Q: What is the target, and where does the binder sit?

A: It is an SDR family NAD(P)-dependent oxidoreductase from Gammaproteobacteria, possibly just one domain of it. A 94-residue minibinder lies along one of the target's strands and against the neighbouring helix and loops. All structures and binding outcomes here are computational estimates, and none has been measured.

Q: The target sequence is: MGTVPKQFGAITHLVNNAGSLMKQSRLIDISAERIRKVINTNVIGSFICCREAIKHMPFGGSIVNVGSAASRLGAPNEYIDYAASKGAIDSLTTGLSLELAAQNIRVNCVRPGCIYP

The starting binder, our first reference, is: MLSEEEILERMLSRIDEVEDEYPDVTLVNGALLLNEEGEIMFFLIGLDKNDEPVVLPPVDPLGNDDEPTKDPRVLAVFVKNSDEINEYFSERFR

Backbone model:
Amino acid sequence: MGTVPKQFGAITHLVNNAGSLMKQSRLIDISAERIRKVINTNVIGSFICCREAIKHMPFGGSIVNVGSAASRLGAPNEYIDYAASKGAIDSLTTGLSLELAAQNIRVNCVRPGCIYP
Amino acid sequence: MLSEEEILERMLSRIDEVEDEYPDVTLVNGALLLNEEGEIMFFLIGLDKNDEPVVLPPVDPLGNDDEPTKDPRVLAVFVKNSDEINEYFSERFR
Repeated sequence: MGTVPKQFGAITHLVNNAGSLMKQSRLIDISAERIRKVINTNVIGSFICCREAIKHMPFGGSIVNVGSAASRLGAPNEYIDYAASKGAIDSLTTGLSLELAAQNIRVNCVRPGCIYP
Repeated sequence: MLSEEEILERMLSRIDEVEDEYPDVTLVNGALLLNEEGEIMFFLIGLDKNDEPVVLPPVDPLGNDDEPTKDPRVLAVFVKNSDEINEYFSERFR
């Protein structure tokens, strides 16, 4: 189980990328197993990374979660499970930003520019 | 000095190198950490054999042995190329 090494010192920034995708499918064809994997990677993984980083931000810091337009657009016929996971990231971002404000830890969501590189 | 494209390629190959070290874990996501000295570490997230999430010990994102990675372009590349990095991880689910 990974933790931040003591010699790394205080963390000032976390850039959290929470976005594994699976192949395009309609919800009726998406298995519960696929949904669990998407939630475990994108949501639970992001919570764990934030939790571990916060333990090492005694002087404040910044958390940036990399979001997706899919949280608002829904990704119909593609990956509603991924879209839902990004909605959870939006909520995590909001909740942490409020909870950690007194600790001088800023939490924001960014969406990179063009999806096509 | 590496180009941004070479930085991305190094980060992607680094994911493969780390996954080879942990045969019971499938890597599916990652995060970058920055400390007060400007050093950058890669926090890699995997699924174990039971599909439970596990976070591996942080590693150098470019595989540097001698000095920690401090190049701020690594952060920019990670954010700018998030879709491609996500696609790379997503190949584990095919």

Is a binder with Leu33 to Lys, Leu34 to Met, Leu47 to Asp and Phe89 to Met better, worse or the same?

A: Far worse, by prediction. In the binder's first strand, Leu33 rests against the target's Phe8, Ile11 and Leu14. Lys loses Phe8 and brings a charge into this greasy patch, a plausible cost. On the second strand, Asp47 forms a salt bridge with target Lys37 but gives up Thr41. Met34 keeps the old contacts, and Met89 makes no steady one.

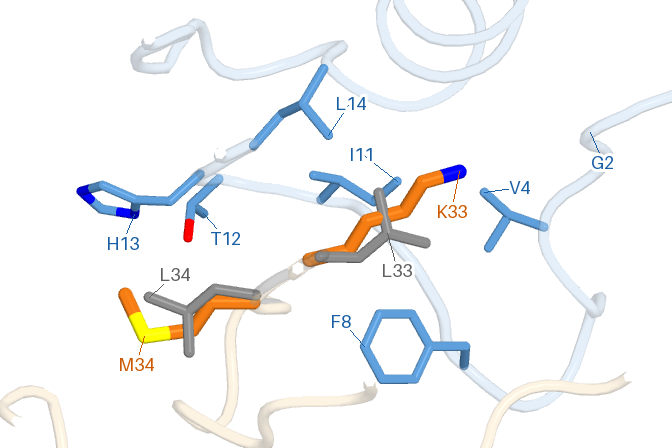
Leu33 to Lys and Leu34 to Met near target Phe8, Ile11 and His13, with old side chains gray, new ones orange and target residues blue. Each close-up shows one of several predicted models, with close polar atoms joined by dashes; the text follows the consensus of the predictions, so the two can differ.

Q: Does combining Ala31 to Val, Leu34 to Glu, Ser82 to Ala and Asn86 to Glu compromise binding?

A: Yes, it is predicted to. Asn86, in the binder's second helix, hydrogen-bonds to target Asn17 and the Gly19 backbone. Glu trades those bonds for one to target Tyr82, which may be a poor exchange. Val31 adds contact with target Leu14 and Cys49, Glu34 keeps the strand pairing, and Ala82 stays marginal.

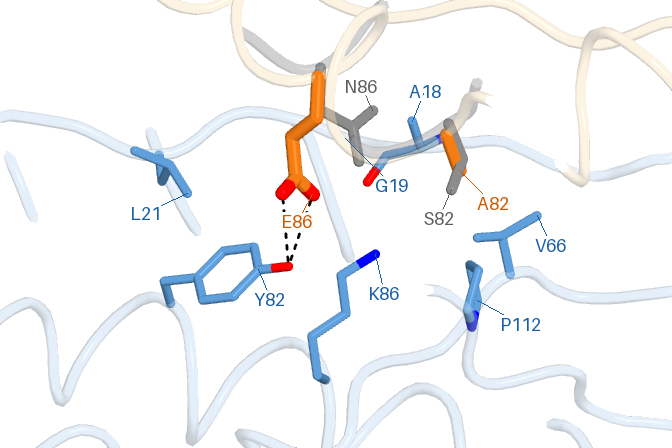
Asn86 to Glu and Ser82 to Ala, with target Gly19, Val66 and Tyr82.

Q: Do Glu36 to Gln, Pro53 to Gly, Phe78 to Tyr and Phe93 to Ala raise, lower or preserve binding?

A: They lower it in the prediction. Gly53, in the third strand, loses the proline's hold on target Asn40 and Ile44, while Ala93 no longer covers target Ser20 and Met22. Lost packing may outweigh Tyr78's new hydrogen bond to the target's Asn17 backbone. Gln36 behaves like the Glu it replaces.

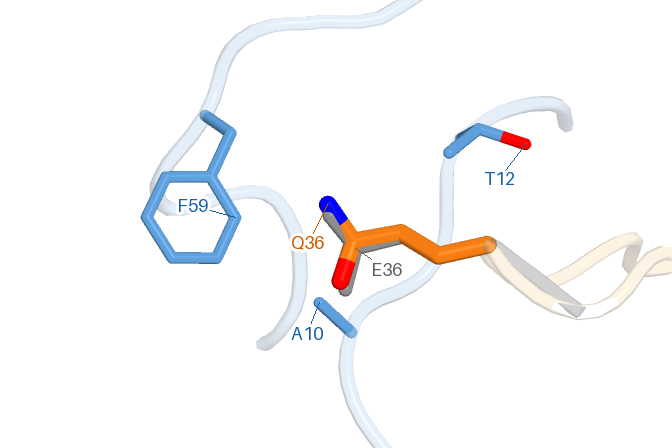
Glu36 to Gln beside target Ala10, Thr12 and Phe59.

Q: Is the Leu33 to Tyr mutant an improvement?

A: No, it is a predicted step backward. Tyr keeps the leucine's partners and hydrogen-bonds to the backbone of target Phe8, but binder Asn35 loses its own bond and packing there. The larger ring seems to displace a useful neighbour.

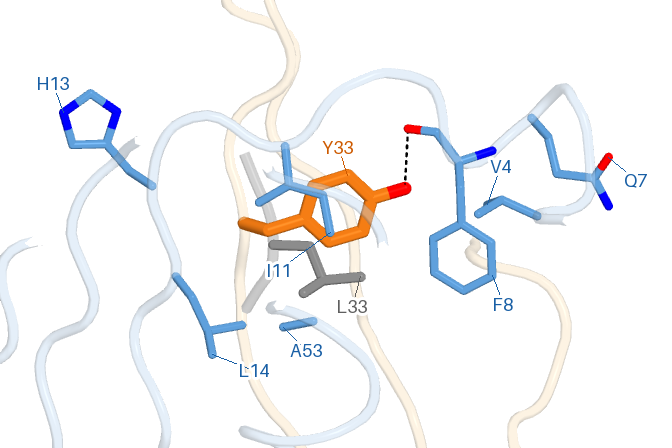
Leu33 to Tyr among target Phe8, Ile11 and Leu14.

Q: What follows from Leu34 to Asp, Asp51 to Asn, Phe78 to Tyr and Ser90 to Gly?

A: Modelled binding becomes weaker. Asp34 adds hydrogen bonds to target Thr12 and His13, and Asn51 removes a like charge near target Glu33, though it loses Lys37. Tyr78 keeps the same partners. Gly90 drops the bond to the target's Leu21 backbone, and binder Glu36 unpairs from target Ala10. Either loss might matter.

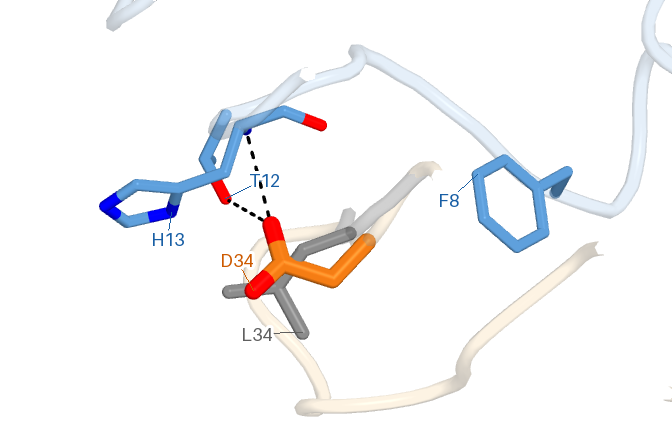
Leu34 to Asp next to target Thr12 and His13.

Q: Is Gly30 to Ala better, worse or the same?

A: Better, as computed, so it becomes the reference. This first-strand position keeps its backbone bond to target Asn17, and the methyl adds no contact. Ala may steady the strand by being less flexible than Gly, but the contacts do not explain the gain.

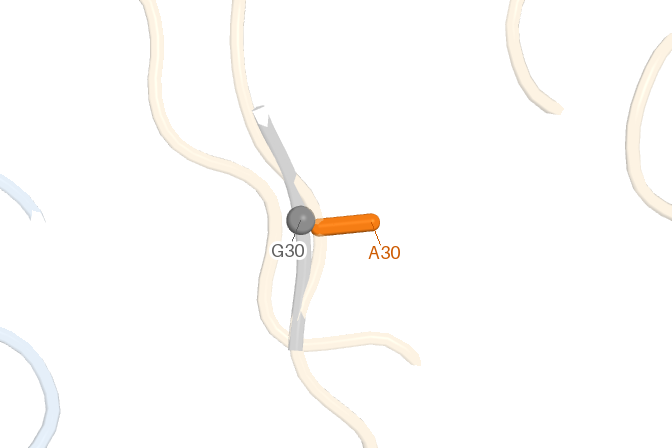
Gly30 to Ala, with no target residue close enough to draw.

Q: Do Asn35 to Ile, Glu39 to Leu, Asp51 to Glu and Leu75 to Met compromise binding?

A: Yes, severely, according to the prediction. Asn35 hydrogen-bonds to target Phe8 and Thr12, whereas Ile offers only packing. Glu51 gives up the salt bridge that Asp makes with target Lys37 in this reference and approaches target Glu33, a like charge. These polar losses probably outweigh Leu39's new contact with target Phe8. Met75 still meets target Val15.

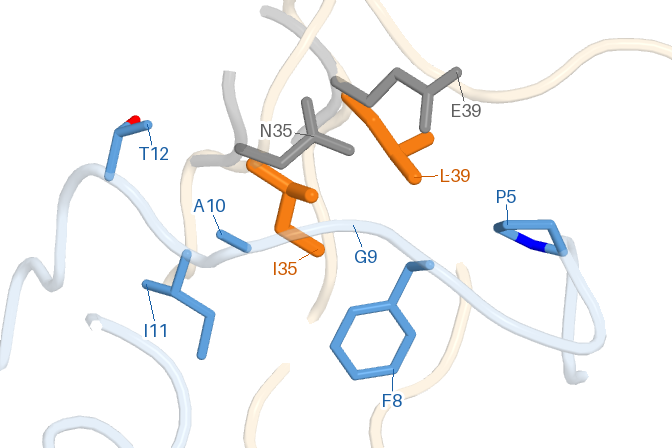
Asn35 to Ile and Glu39 to Leu near target Phe8, Gly9 and Ile11.

Q: Does Val79 to Ile raise, lower or preserve binding?

A: It roughly preserves predicted binding. In the second helix, Val only grazes target Val15 and Ile settles against it, apparently too small a gain to matter. The reference keeps Val.

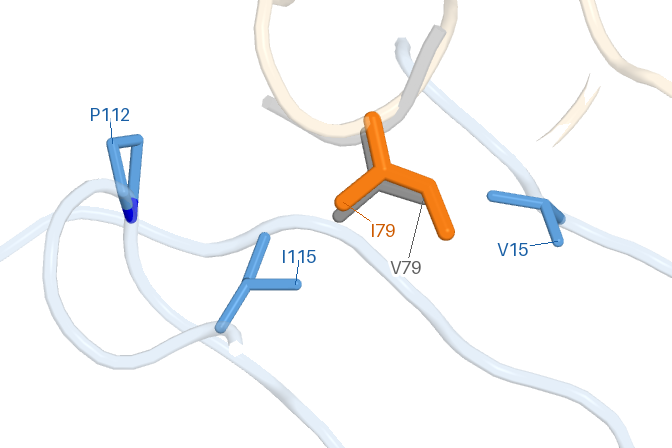
Val79 to Ile with target Val15, Pro112 and Ile115.

Q: Is the mutant with Leu33 to Ile, Asn35 to His, Leu56 to Thr and Pro57 to Lys an improvement?

A: No, it is expected to be a large step backward. Ile33 loses target Phe8, and His35 keeps Phe8 but loses the bond to target Thr12. Loop residues Thr56 and Lys57 make no steady contact, and binder Val55 unpairs from target Gly2. The blame cannot be assigned to one mutation.

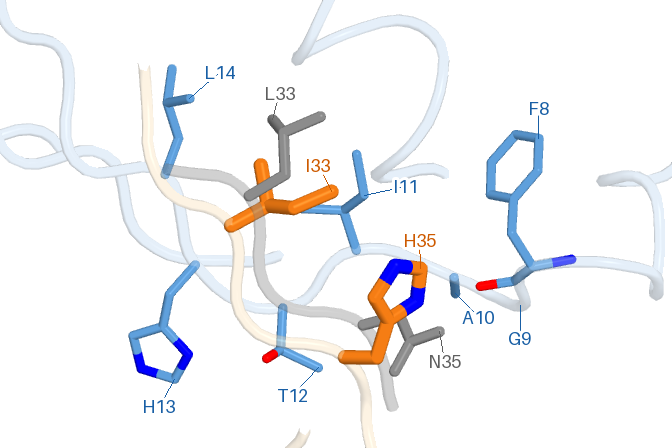
Leu33 to Ile and Asn35 to His near target Phe8, Ile11 and Leu14.

Q: What consequence does Phe43 to Ile have?

A: Predicted binding weakens. From the second strand, Phe spans Cys49 and Glu52 on the target's helix. Ile reaches only Cys49, which suggests that the ring's reach is useful.

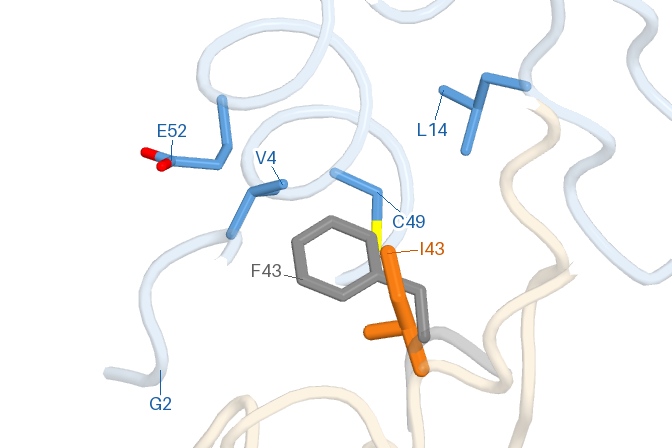
Phe43 to Ile facing target Cys49 and Glu52.

Q: Is Phe93 to Ile better, worse or the same?

A: About the same in the model, and it is not kept. At the end of the second helix, Ile retains target Met22 while losing Ser20 and Lys37, so the ring's wider coverage looks dispensable.

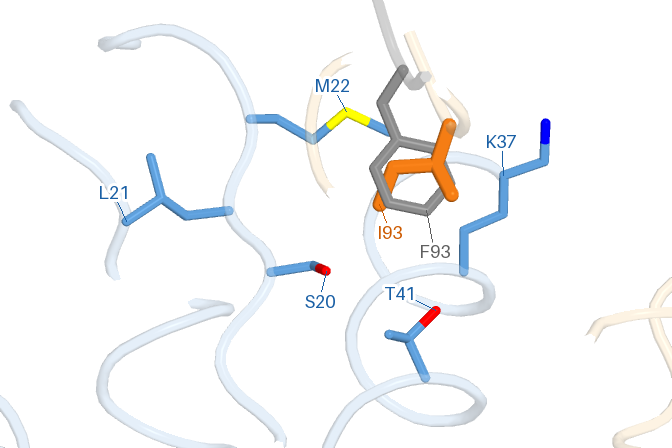
Phe93 to Ile near target Ser20, Met22 and Lys37.

Q: Do Ala31 to Ser, Val55 to Leu, Phe93 to Leu and Arg94 to Gln compromise binding?

A: No, they are a predicted improvement, and all enter the reference. Ser31 turns simple contact with target Asn16 into a hydrogen bond. The longer Leu55 keeps its backbone bond to target Gly2 and its contact with Ile48, and now reaches Glu52. Leu93 holds target Met22, which Gln94 merely brushes. Ser31 and Leu55 are plausible contributors, but neither is tested alone.

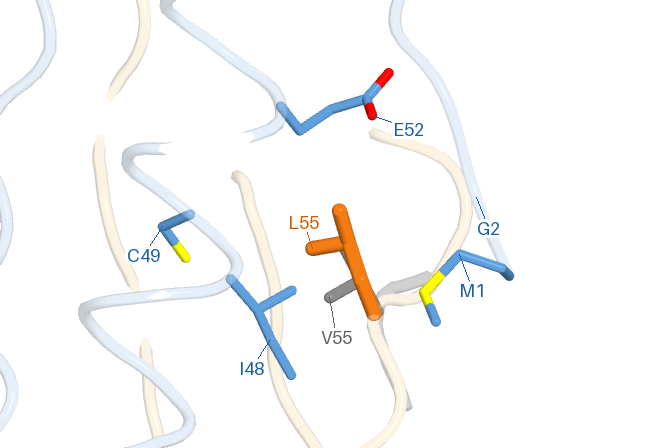
Val55 to Leu with target Gly2, Ile48 and Glu52.

Q: Does Leu32 to Phe raise, lower or preserve binding?

A: It lowers computed binding. The backbone still pairs with target Val15, but binder Phe78 loses Val15 and binder Asn86 loses its bond to target Asn17. The bulkier ring may be nudging the second helix out of place.

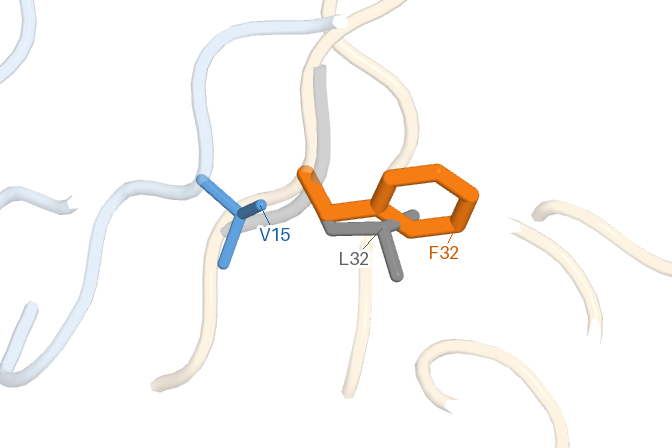
Leu32 to Phe beside target Val15.

Q: Is the mutant with Leu33 to Trp, Asn35 to Leu, Glu39 to Ser and Gln94 to Pro an improvement?

A: No, the prediction is far worse. Trp33 leaves target Phe8 and stretches to Glu52 and Ala53, while binder Phe43 loses target Cys49 and Glu52, perhaps through crowding. Leu35 lacks the asparagine's hydrogen bonds, and binder Ser31 loses its bond to target Asn16. Ser39 and Pro94 have little or no contact.

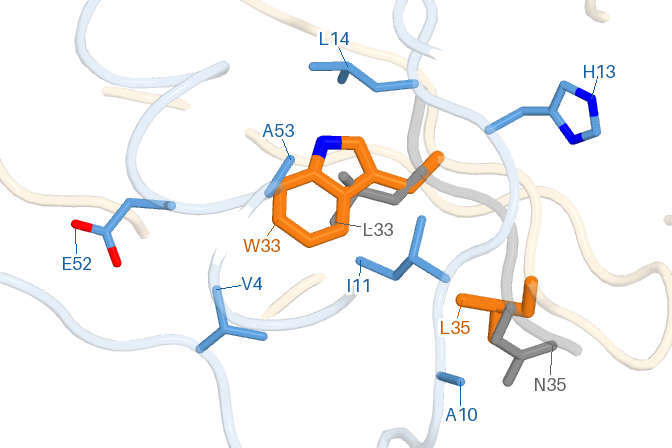
Leu33 to Trp and Asn35 to Leu near target Ile11, Leu14 and Glu52.

Q: What consequence does Val25 to Ile have?

A: Essentially none for predicted binding. Neither side chain at this loop position makes steady contact with the target, and Val stays.

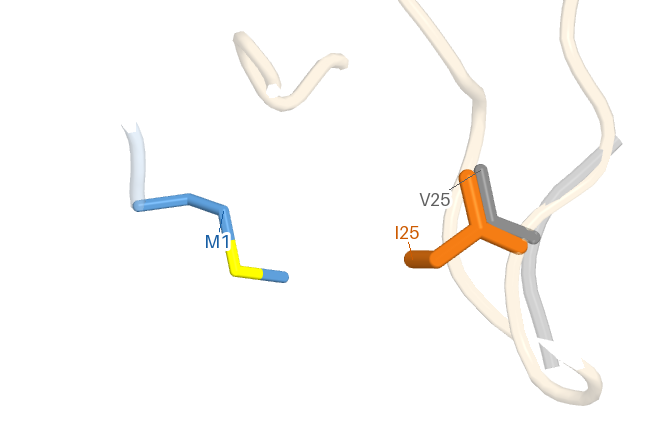
Val25 to Ile with target Met1.

Q: Is the mutant with Glu36 to Leu, Ser90 to Leu, Leu93 to Glu and Gln94 to Asp better, worse or the same?

A: Far worse, as modelled. Leu36 keeps its contacts and adds target Phe59, so the trouble more likely lies at the binder's C-terminal end. Leu90 touches target Met22 but loses the bond to the Leu21 backbone, charged Glu93 abandons Met22, and Asp94 finds no steady partner.

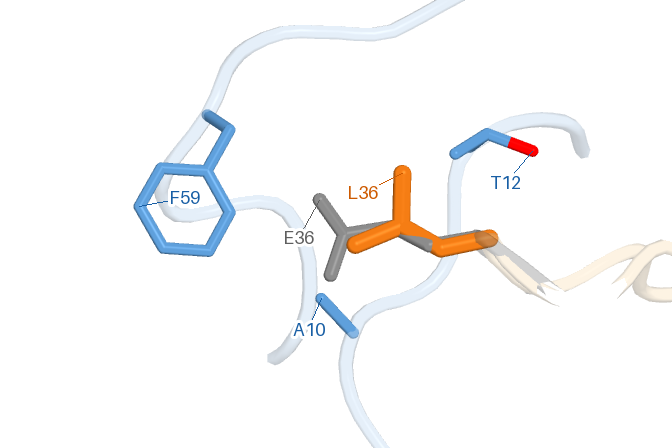
Glu36 to Leu beside target Ala10, Thr12 and Phe59.

Q: Does Val79 to Ile compromise binding in the current reference?

A: No, it about matches it in the prediction. Ile now leans on target Ile115 rather than Val15, again without evident benefit, so Val remains.

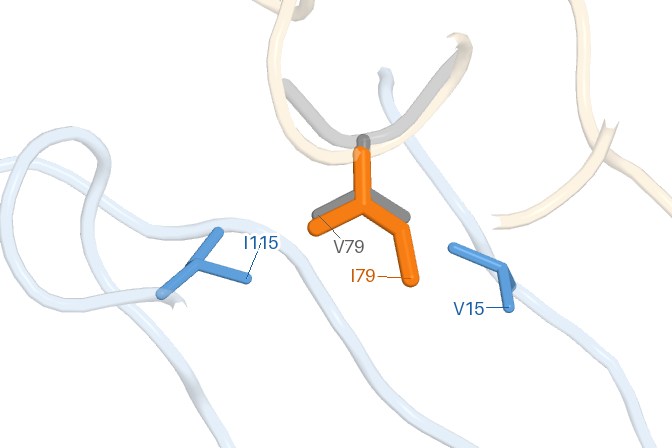
Val79 to Ile near target Val15 and Ile115.

Q: Does Phe43 to Tyr raise, lower or preserve binding?

A: It is expected to preserve it, more or less. Tyr retains target Val4 and Glu52, loses Cys49 and hydrogen-bonds to the Gly2 backbone. Either aromatic ring seems to serve, and Phe is retained.

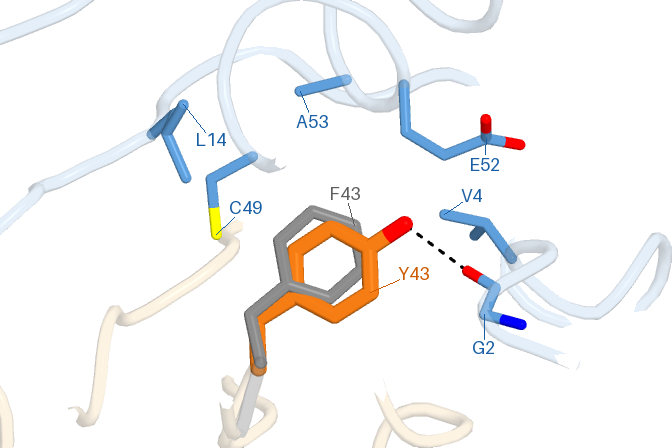
Phe43 to Tyr among target Gly2, Val4, Cys49 and Glu52.

Q: Is Gln94 to Arg an improvement?

A: No, it is predicted to be on par, so Gln stays. Restoring the original Arg adds a hydrogen bond to the target's Leu21 backbone, but a bond from a presumably mobile chain end may be worth little.

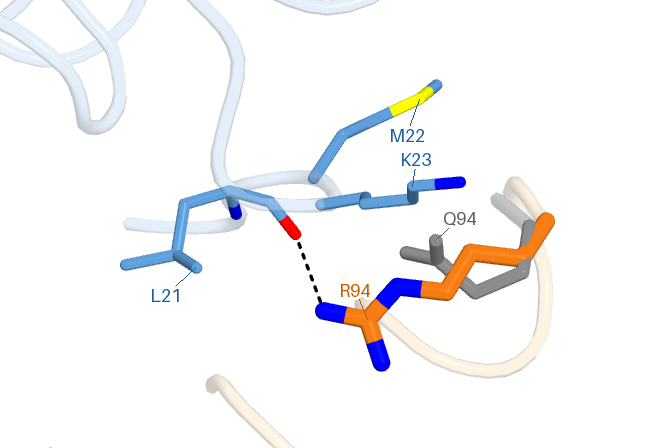
Gln94 to Arg near target Leu21, Met22 and Lys23.

Q: Which design is best overall?

A: The one carrying Gly30 to Ala, Ala31 to Ser, Val55 to Leu, Phe93 to Leu and Arg94 to Gln. It is predicted to bind better than the start, and its interface is modelled with confidence.

Its sequence is: MLSEEEILERMLSRIDEVEDEYPDVTLVNASLLLNEEGEIMFFLIGLDKNDEPVLLPPVDPLGNDDEPTKDPRVLAVFVKNSDEINEYFSERLQ

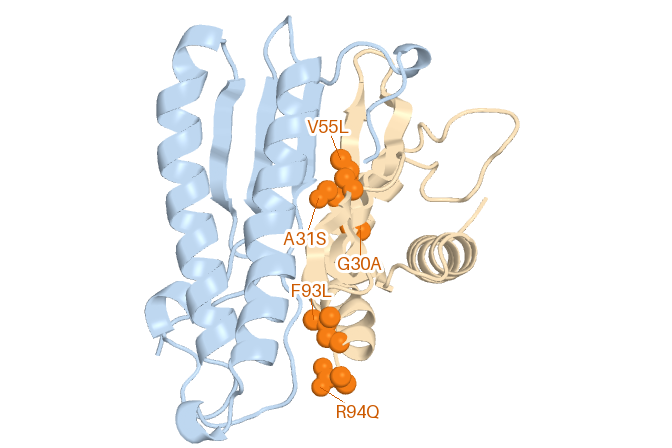
The final complex, with the target pale blue, the binder pale orange and side chains that differ from the start as orange spheres.

Q: What does this target want from a binder?

A: The predictions favor a strand whose backbone pairs with the target's at Ala10, Thr12, His13 and Val15. Along that binder strand, they favor Ala over Gly at 30, and Leu over aromatic rings at 32 and 33, with Leu33 against target Phe8, Ile11 and Leu14. Binder position 43 suits an aromatic ring that reaches target Glu52.

Evidence from combined mutations is less certain. It favors hydrogen-bonding side chains at binder Ser31, Asn35, Asn86 and Ser90, Pro53 and Leu55 against the target's helix, and a hydrophobic residue at 93 on target Met22.

Mutations at binder positions 25 and 79, or swapping Gln and Arg at 94, make little predicted difference. The things to avoid are charge in the hydrophobic patches, bulk that displaces neighbours, and trading the binder's hydrogen bonds to the target backbone for packing alone.